The binder covers a patch of loops and neighbouring strands on a VOC domain-containing protein from Dacrymycetaceae, a surface that mixes aromatic, aliphatic and charged side chains. It is a 69-residue minibinder that faces this patch with two helices and their adjoining loops.

Target sequence: MSTPAVASPIPPLSGLHHIKLPVSSLSHSLVFYTQILGFTHIPAYDHYDPSGKLYAHILRLSANAAHPAEHKIPITHEDILLELRLAPETAPLLGENHVDILTLSAPSSTAITAWSEWLTQHSVPNSGTLRGLVGELVVCEDPDGLRVRVYSTEMPDGGMDPQLVSKDEKWLD

Starting binder: GLTREEIFFNVQLIFEFADDPPVPPPDARLRPSFDLLLKEFDDPDDIATAREIFAVLLEAYRPRRAARQ

Folding the sequences together gives this model.
């Protein structure tokens, strides 16, 4: 019994299964995440309580996102699954506290410009294009005020120069 | 067509999300969910495989569900 304990290896993970996101309105958030951000709703995975009341949606963002709206089964472990879960007492706290935990990837600086214009066109509160140290981004708000970022690591003109990094007290706090 | 493993992964998600705390759905919800999932399949052989997998998973789910009541 006297052998020293050997540190156990960290148990394995297979990847990201899904993320649960509290929302105050399933319908408003469904429109935002599908029609604005391009997730696909999978009605087969809707959540119902014992009385039959809908309380969550499962959305998919495909890893092979050349045309995300056209993806069919199968879902793979490379896909992002997002659960929109009705939580009206919790969801407003996301906006009140400027919660900023979801960053989506875009392939280029041109795509970031297109995202900035798209969000403005659809009246989504957003930062416009911002320059980071190694790329560009736009920050926006979902219907509950949760911050969502779209980010590209394509190096913009001027390279990695801290003096070119955007300063924005509202969106980059 | 799809491999059996790919079909299994997508069918079993119905049961995994049905058993997600804190409020599991009633058993009657599983069949409509599967009918919706089947609409995403084009190949008749894939559909037949999906039906076989659903039947197996449904049977395993029911004894576990009954024991919790």
């Amino acid at each position: 019994m006297s052998t020293p304990a050997v540190a156990s290896p960290i148990p394995p993970l297979s990847g990201l299964h899904h993320i649960k996101l509290p929302v105050s309105s399933l319908s408003h958030s469904l429109v935002f995440y599908t029609q604005i951000l391009g997730f696909t709703h999978i009605p087969a995975y809707d959540h119902y309580d014992p009385s039959g009341k809908l309380y969550a949606h499962i959305l998919r963002l495909s890893a092979n996102a050349a045309h995300p709206a056209e993806h069919k089964i199968p879902i793979t472990h490379e896909d992002i699954l997002l659960e929109l879960r009705l939580a009206p007492e919790t969801a407003p706290l996301l906006g009140e506290n400027h919660v900023d935990i979801l960053t989506l990837s875009a392939p280029s600086s041109t795509a970031i410009t297109a995202w900035s214009e798209w969000l403005t066109q659809h009246s989504v509160p957003n930062s416009g294009t911002l320059r980071g140290l190694v790329g560009e981004l736009v920050v926006c708000e979902d219907p509950d005020g949760l911050r969502v970022r779209v980010y590209s690591t394509e190096m913009p003109d001027g390279g990695m120069d801290p003096q070119l990094v955007s300063k924005d007290e509202k969106w980059l706090d | 067509g799809l491999t059996r493993e790919e079909i299994f992964f997508n069918v079993q998600l119905i049961f995994e999300f049905a058993d997600d705390p804190p409020v599991p759905p009633p058993d009657a919800r599983l069949r409509p969910s599967f009918d919706l999932l089947l609409k995403e399949f084009d190949d008749p052989d894939d559909i037949a495989t999906a039906r076989e997998i659903f039947a197996v998973l449904l049977e395993a789910y029911r004894p576990r569900r009954a024991a919790r009541q």

All structures here are models, and every effect on binding is predicted from them rather than measured. Each step mutates the best design so far, called the reference, and is compared with it.

What happens with I to L at position 14? In the binder's first helix, I14 rests against the target's Y45. The modelled interaction gets stronger, and L14 enters the reference. Leucine reaches the target's A44 as well as Y45, and binder L37 now meets Y45 too, although a hydrogen bond from binder S33 to the A44 backbone disappears. Moving the side chain's branch outward probably suits this spot, and leucine is also more at home in a helix.

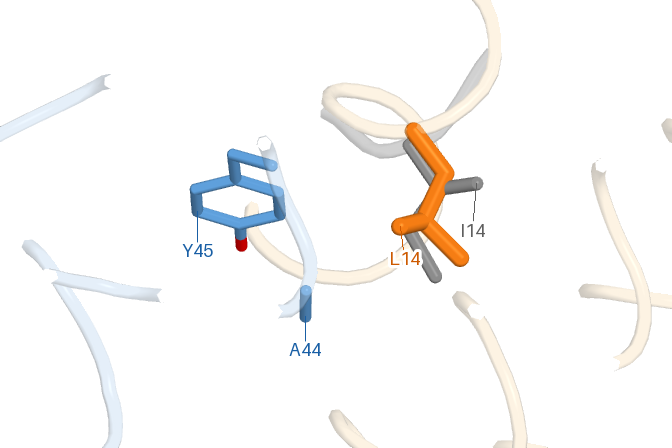
I to L at position 14 beside target A44 and Y45, with the old side chain gray, the new one orange and target residues blue. Throughout, dashed lines are the polar contacts of just the one model drawn; the description keeps to bonds found in a majority of the models.

How does F to Y at position 41 fare? This binder loop residue lies against the target's I73. The variant is predicted to bind worse and is set aside. Tyrosine touches the same residue, so the contacts offer no explanation, though an added hydroxyl may be unwelcome beside a nonpolar partner.

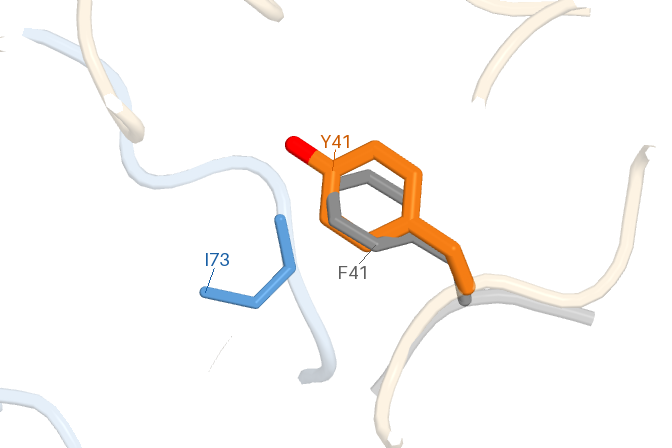
F to Y at position 41, with target I73.

What does F to R at position 9 do? From the first helix, F9 covers the target's I75, T76 and H77. The mutation is expected to hurt, so F9 stays. Arginine only grazes those three residues, which suggests that a flexible, charged chain is a poor substitute for a broad ring here.

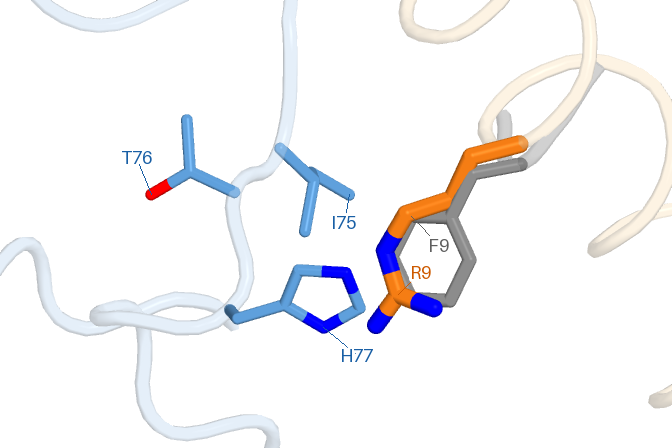
F to R at position 9, with target I75, T76 and H77.

What follows from P to M at position 21? The proline, in the loop just after the first helix, contacts the target's Y55. This variant outperforms the reference in silico and replaces it. Methionine settles against target H47 instead, while binder L13 gains target I75 and L81, and binder F17 regains target H17. The wider packing may outweigh the loss of a salt bridge between binder D20 and target R85.

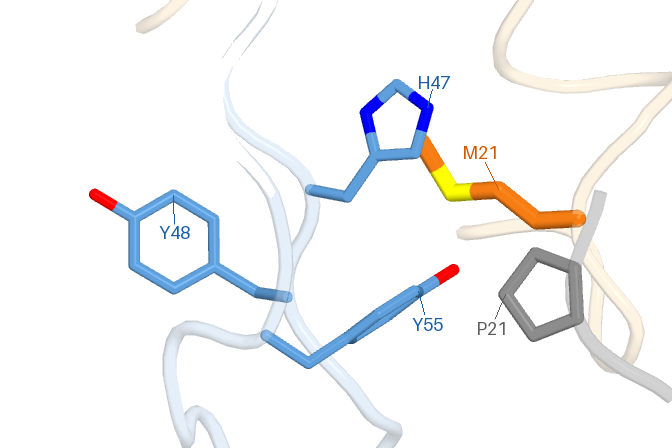
P to M at position 21, with target H47, Y48 and Y55.

What is the effect of N to E at position 10? Binder N10, in the first helix, nestles against target I73, P74 and I75 and hydrogen-bonds to the I75 backbone, while its own backbone bonds to target Y45. The modelled interaction gets weaker, and N10 is retained. Of those contacts, glutamate keeps only the bond to Y45. A longer, charged side chain seems to fit this loop less well than a compact amide.

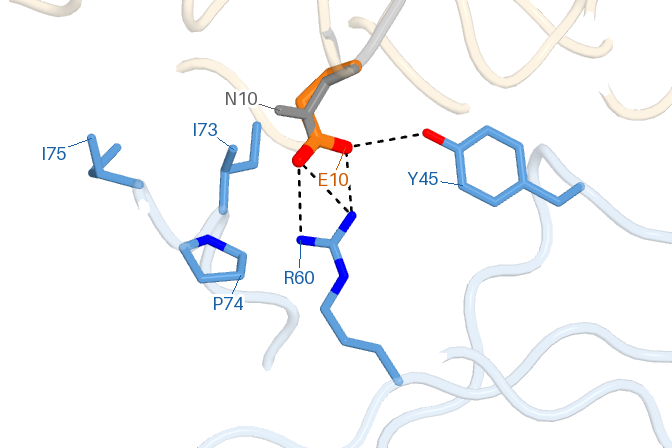
N to E at position 10, with target Y45, I73, P74 and I75.

And E to M at position 6? Early in the first helix, E6 leans on the target's P74. Predicted binding is essentially unchanged, so the reference stands. Methionine leans on the same proline, implying that this contact needs some side-chain length but not the charge.

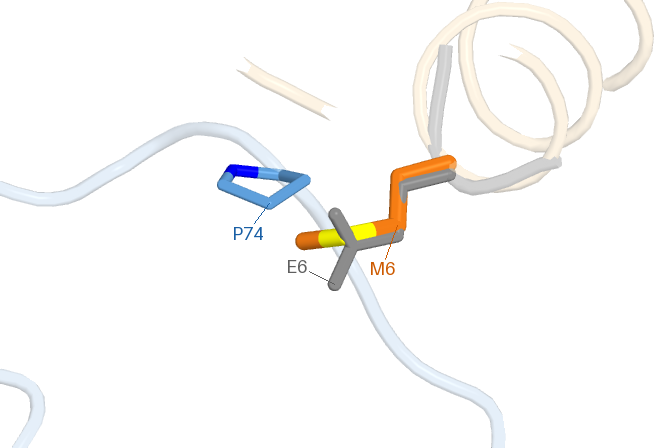
E to M at position 6, with target P74.

Where does F to Y at position 17 lead? This ring in the first helix sits among the target's H17, H18, Y45, H47 and I58. The mutation is expected to reduce affinity and is dropped. Tyrosine keeps H47 but leaves the other four for target Y48 and Y55, and binder L13 loses target I75 and L81. The site probably has no room for the hydroxyl, which would push the ring elsewhere.

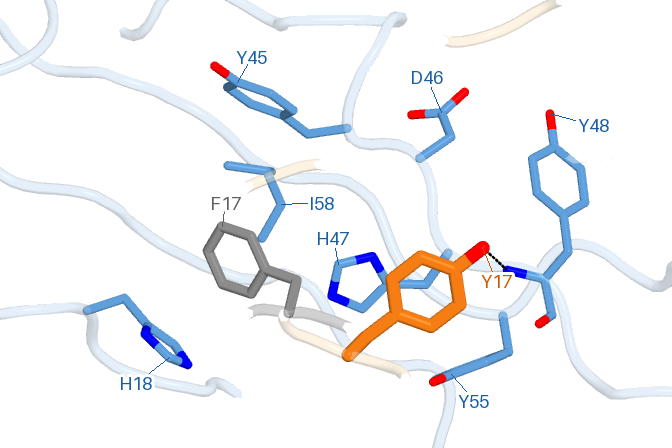
F to Y at position 17, with target H18, Y45, H47, Y48, Y55 and I58.

What comes of pairing L to V at position 13 with R to W at position 29? Binder L13 touches target Y45, I75 and L81, while R29, in the second helix, lies along target Y48. The pair is predicted to bind much worse, and neither mutation is kept. The shorter valine no longer reaches L81, and tryptophan still meets Y48. Lost reach is a plausible cause, but this step cannot divide the blame.

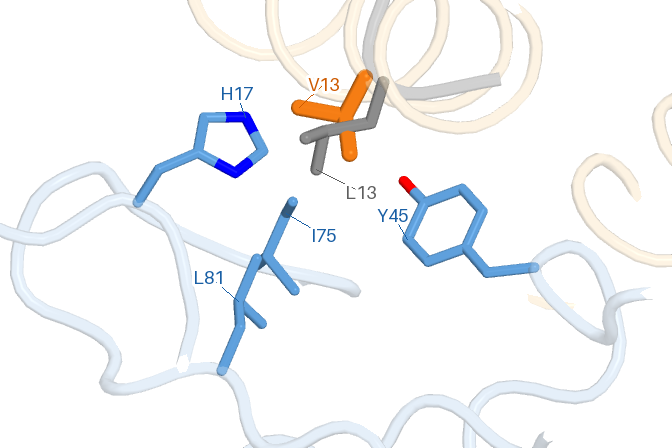
L to V at position 13, with target H17, Y45, I75 and L81.

How does the target respond to D to K at position 20? At the end of the first helix, binder D20 forms a salt bridge with target K20 while sitting near the like-charged target E83. The variant underperforms badly in silico, so the aspartate remains. Lysine pairs with E83 and hydrogen-bonds to target H47, but it also brings a positive charge close to target K20 and R85. That repulsion likely costs more than the new bonds return.

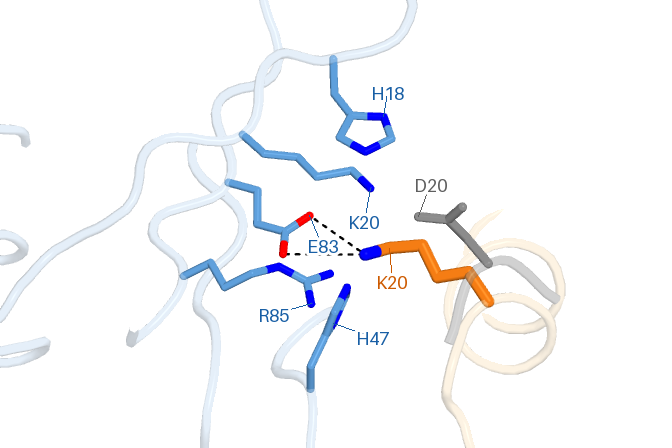
D to K at position 20, with target K20, H47, E83 and R85.

What about N to S at position 10? The binder's asparagine combines hydrogen bonds to target Y45 and I75 with packing against target I73, P74 and I75. The modelled interaction gets far weaker, leaving the reference as it is. Serine preserves both hydrogen bonds but none of the packing. Taken with the glutamate result, this suggests that asparagine's close fit matters as well as its polarity.

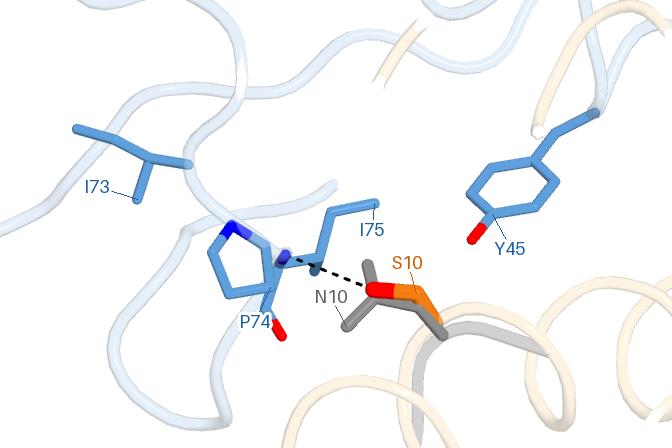
N to S at position 10, with target Y45, I73, P74 and I75.

What results from F to A at position 17? The binder's ring occupies the space lined by target H17, H18, Y45, H47 and I58. A large drop in affinity is expected, and F17 stays. Alanine touches only H47, and the binder shifts on the target, bringing its F9 against target H17 and L81. With tyrosine also faring worse, phenylalanine appears to be a well-sized anchor for the pose.

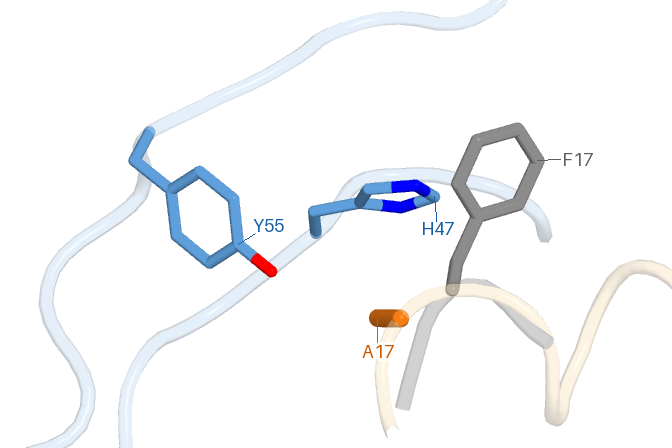
F to A at position 17, with target H47 and Y55 and the old binder overlaid on the new pose.

How do F to Y at position 9 and E to D at position 16 act together? Both lie in the first helix, where F9 covers target I75, T76 and H77 and E16 hydrogen-bonds to target H17. The double mutant is predicted to bind much better and becomes the reference. Tyrosine covers the same three residues, and aspartate keeps the hydrogen bond while also packing against H17. The shorter acid may seat the histidine more snugly, but neither mutation is tested alone, so the credit belongs to the pair.

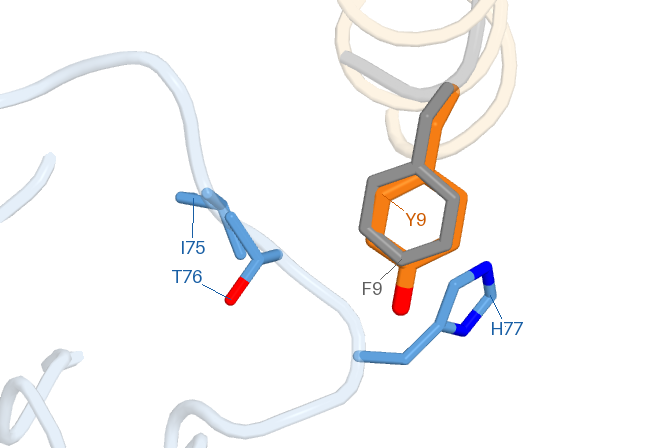
F to Y at position 9, with target I75, T76 and H77.

In this new setting, what does L to I at position 14 do? Binder L14 touches target A44 and Y45, and the mutation restores the starting residue. The variant underperforms in silico, so leucine is kept. Isoleucine gives up A44, while the hydrogen bond from binder S33 to the A44 backbone returns. This mirrors the first step and suggests that leucine's shape is worth more than that bond.

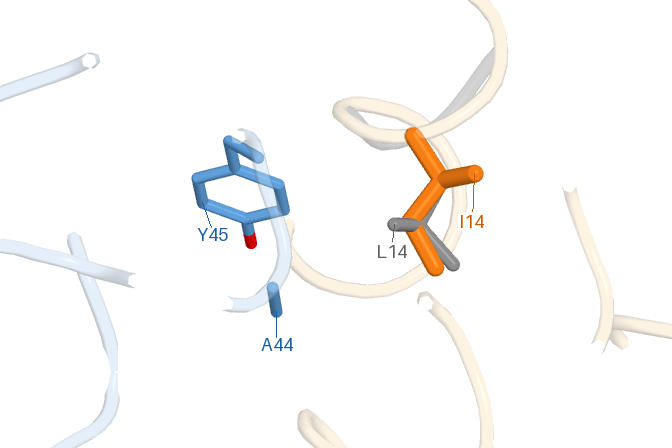
L to I at position 14, with target A44 and Y45.

What if L to F at position 2 accompanies N to E at position 10? Binder L2, in the opening loop, touches target P74, and N10 fits against the target stretch from I73 to I75. The combination is expected to hurt and is not adopted. Phenylalanine adds target K72. Glutamate holds both hydrogen bonds this time but packs only against I75, and binder E40 and F41 lose target I73. Since glutamate is also unfavourable alone, it is the likelier culprit.

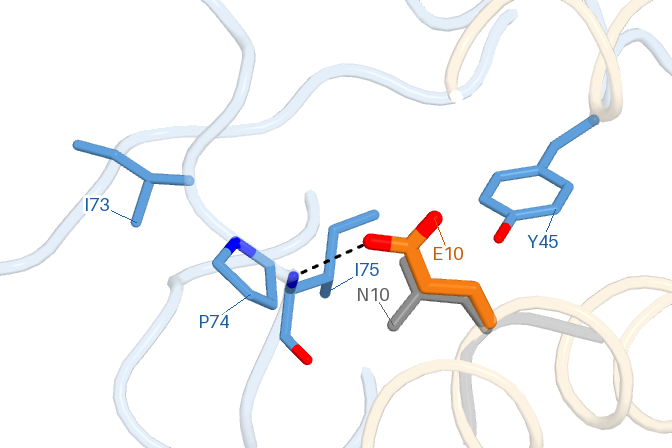
N to E at position 10, with target Y45, I73, P74 and I75.

How does L to F at position 2 fare alongside E to D at position 40? Binder L2 rests on target P74, and E40, at the end of the second helix, lies against target K72 and I73. The modelled interaction gets weaker, so both original residues stay. Phenylalanine touches I73 and P74, but aspartate makes no lasting contact and binder F41 loses I73. The shorter acid may fall short of the loop, or the new ring may displace its neighbours.

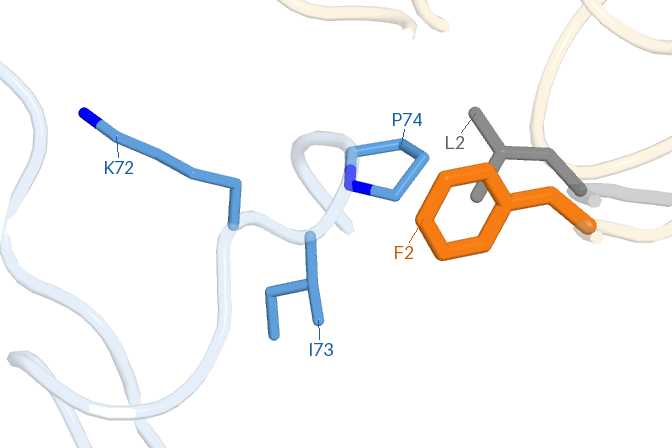
L to F at position 2, with target K72, I73 and P74.

What happens with M to Q at position 21 plus E to Y at position 40? Binder M21 contacts target H47, while E40 contacts target K72 and I73. This variant is predicted to bind far worse and is discarded. Its placement on the target is too uncertain for new contacts to be read, so the loss cannot be traced to either mutation.

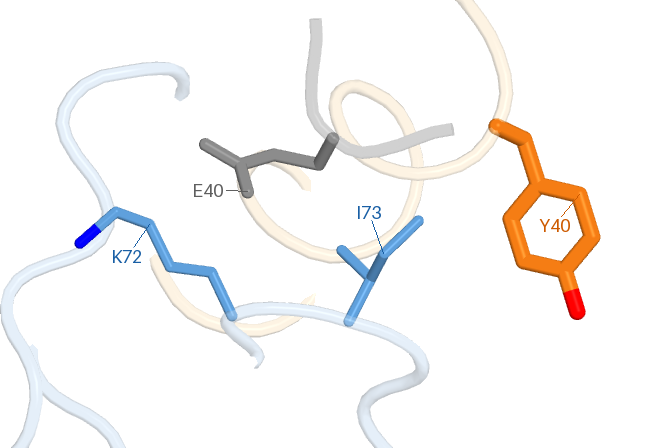
E to Y at position 40, with target K72 and I73 and the variant overlaid on the earlier design's pose.

What is the effect of P to R at position 32 with D to E at position 42? Neither binder residue, P32 in the second helix or D42 in the loop beyond it, touches the target consistently. The pair is expected to enhance affinity and joins the reference. The new side chains also stay clear of the target, and binder L36 loses target P43, so contacts do not explain the gain. Removing a proline may steady the helix, though that mutation is not isolated.

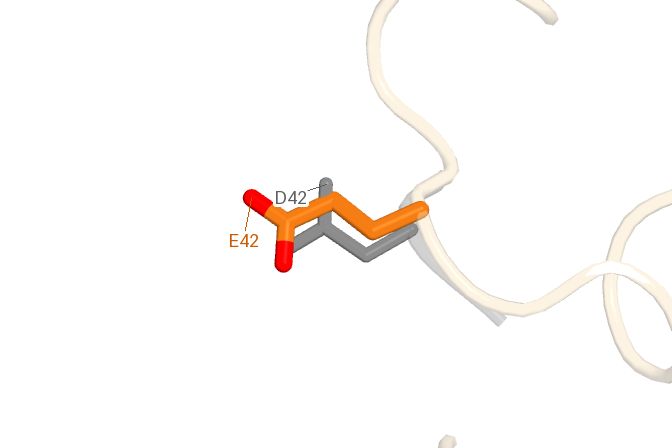
D to E at position 42, with no target residue close enough to be drawn.

What does R to F at position 29 bring? In the second helix, R29 lies along the target's Y48. The variant underperforms by a wide margin in silico, and arginine stays. Phenylalanine still touches Y48, and binder D20 even gains bonds to target H47 and R85, so the contacts leave the drop unexplained. Arginine's charge or flexibility may matter, which would also fit the earlier result involving tryptophan.

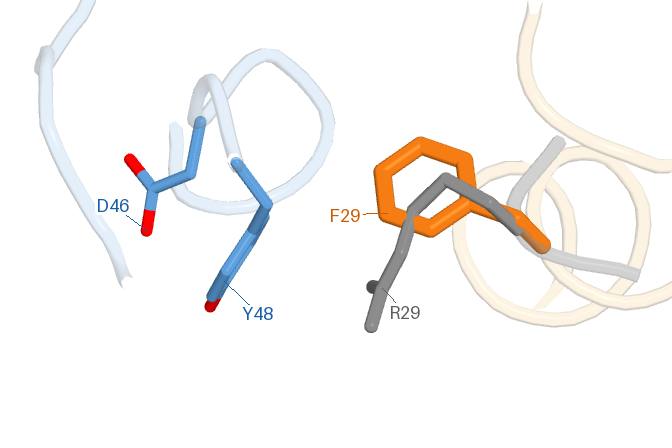
R to F at position 29, with target D46 and Y48.

The best design overall carries Y9, L14, D16, M21, R32 and E42. It is predicted to bind much better than the starting binder, and its interface is modelled with confidence.

Final binder: GLTREEIFYNVQLLFDFADDMPVPPPDARLRRSFDLLLKEFEDPDDIATAREIFAVLLEAYRPRRAARQ

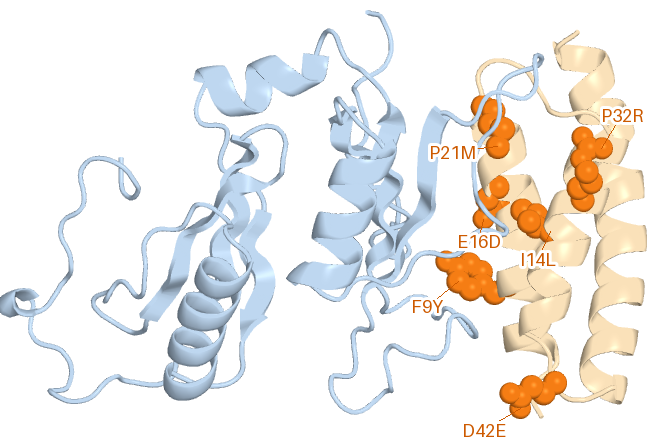
The whole final complex, with the target pale blue, the binder pale orange and side chains that differ from the start as orange spheres.

For this target, the predictions favor an interface carried by the binder's first helix. They favor phenylalanine at 17 among target H17, H18, Y45, H47 and I58, a compact asparagine at 10 against the target's I73 to I75, and an aromatic ring at 9 over target I75, T76 and H77. Tyrosine at 9 does best in combination with aspartate at 16, beside target H17. Leucine suits 14 against target Y45, and probably 13 as well. Around this core, the models prefer an acid at 20 facing target K20, methionine at 21 on target H47, arginine at 29 along target Y48 and phenylalanine at 41 on target I73, while position 6 accepts glutamate or methionine.

The predictions argue against a positive charge at 9 or 20, a smaller or negatively charged residue at 10, an added hydroxyl at 17 or 41, alanine at 17 and an aromatic ring at 29. Keeping leucine at 2 and glutamate at 40 is the cautious choice, since their replacements appear only in paired mutations, all predicted to weaken binding.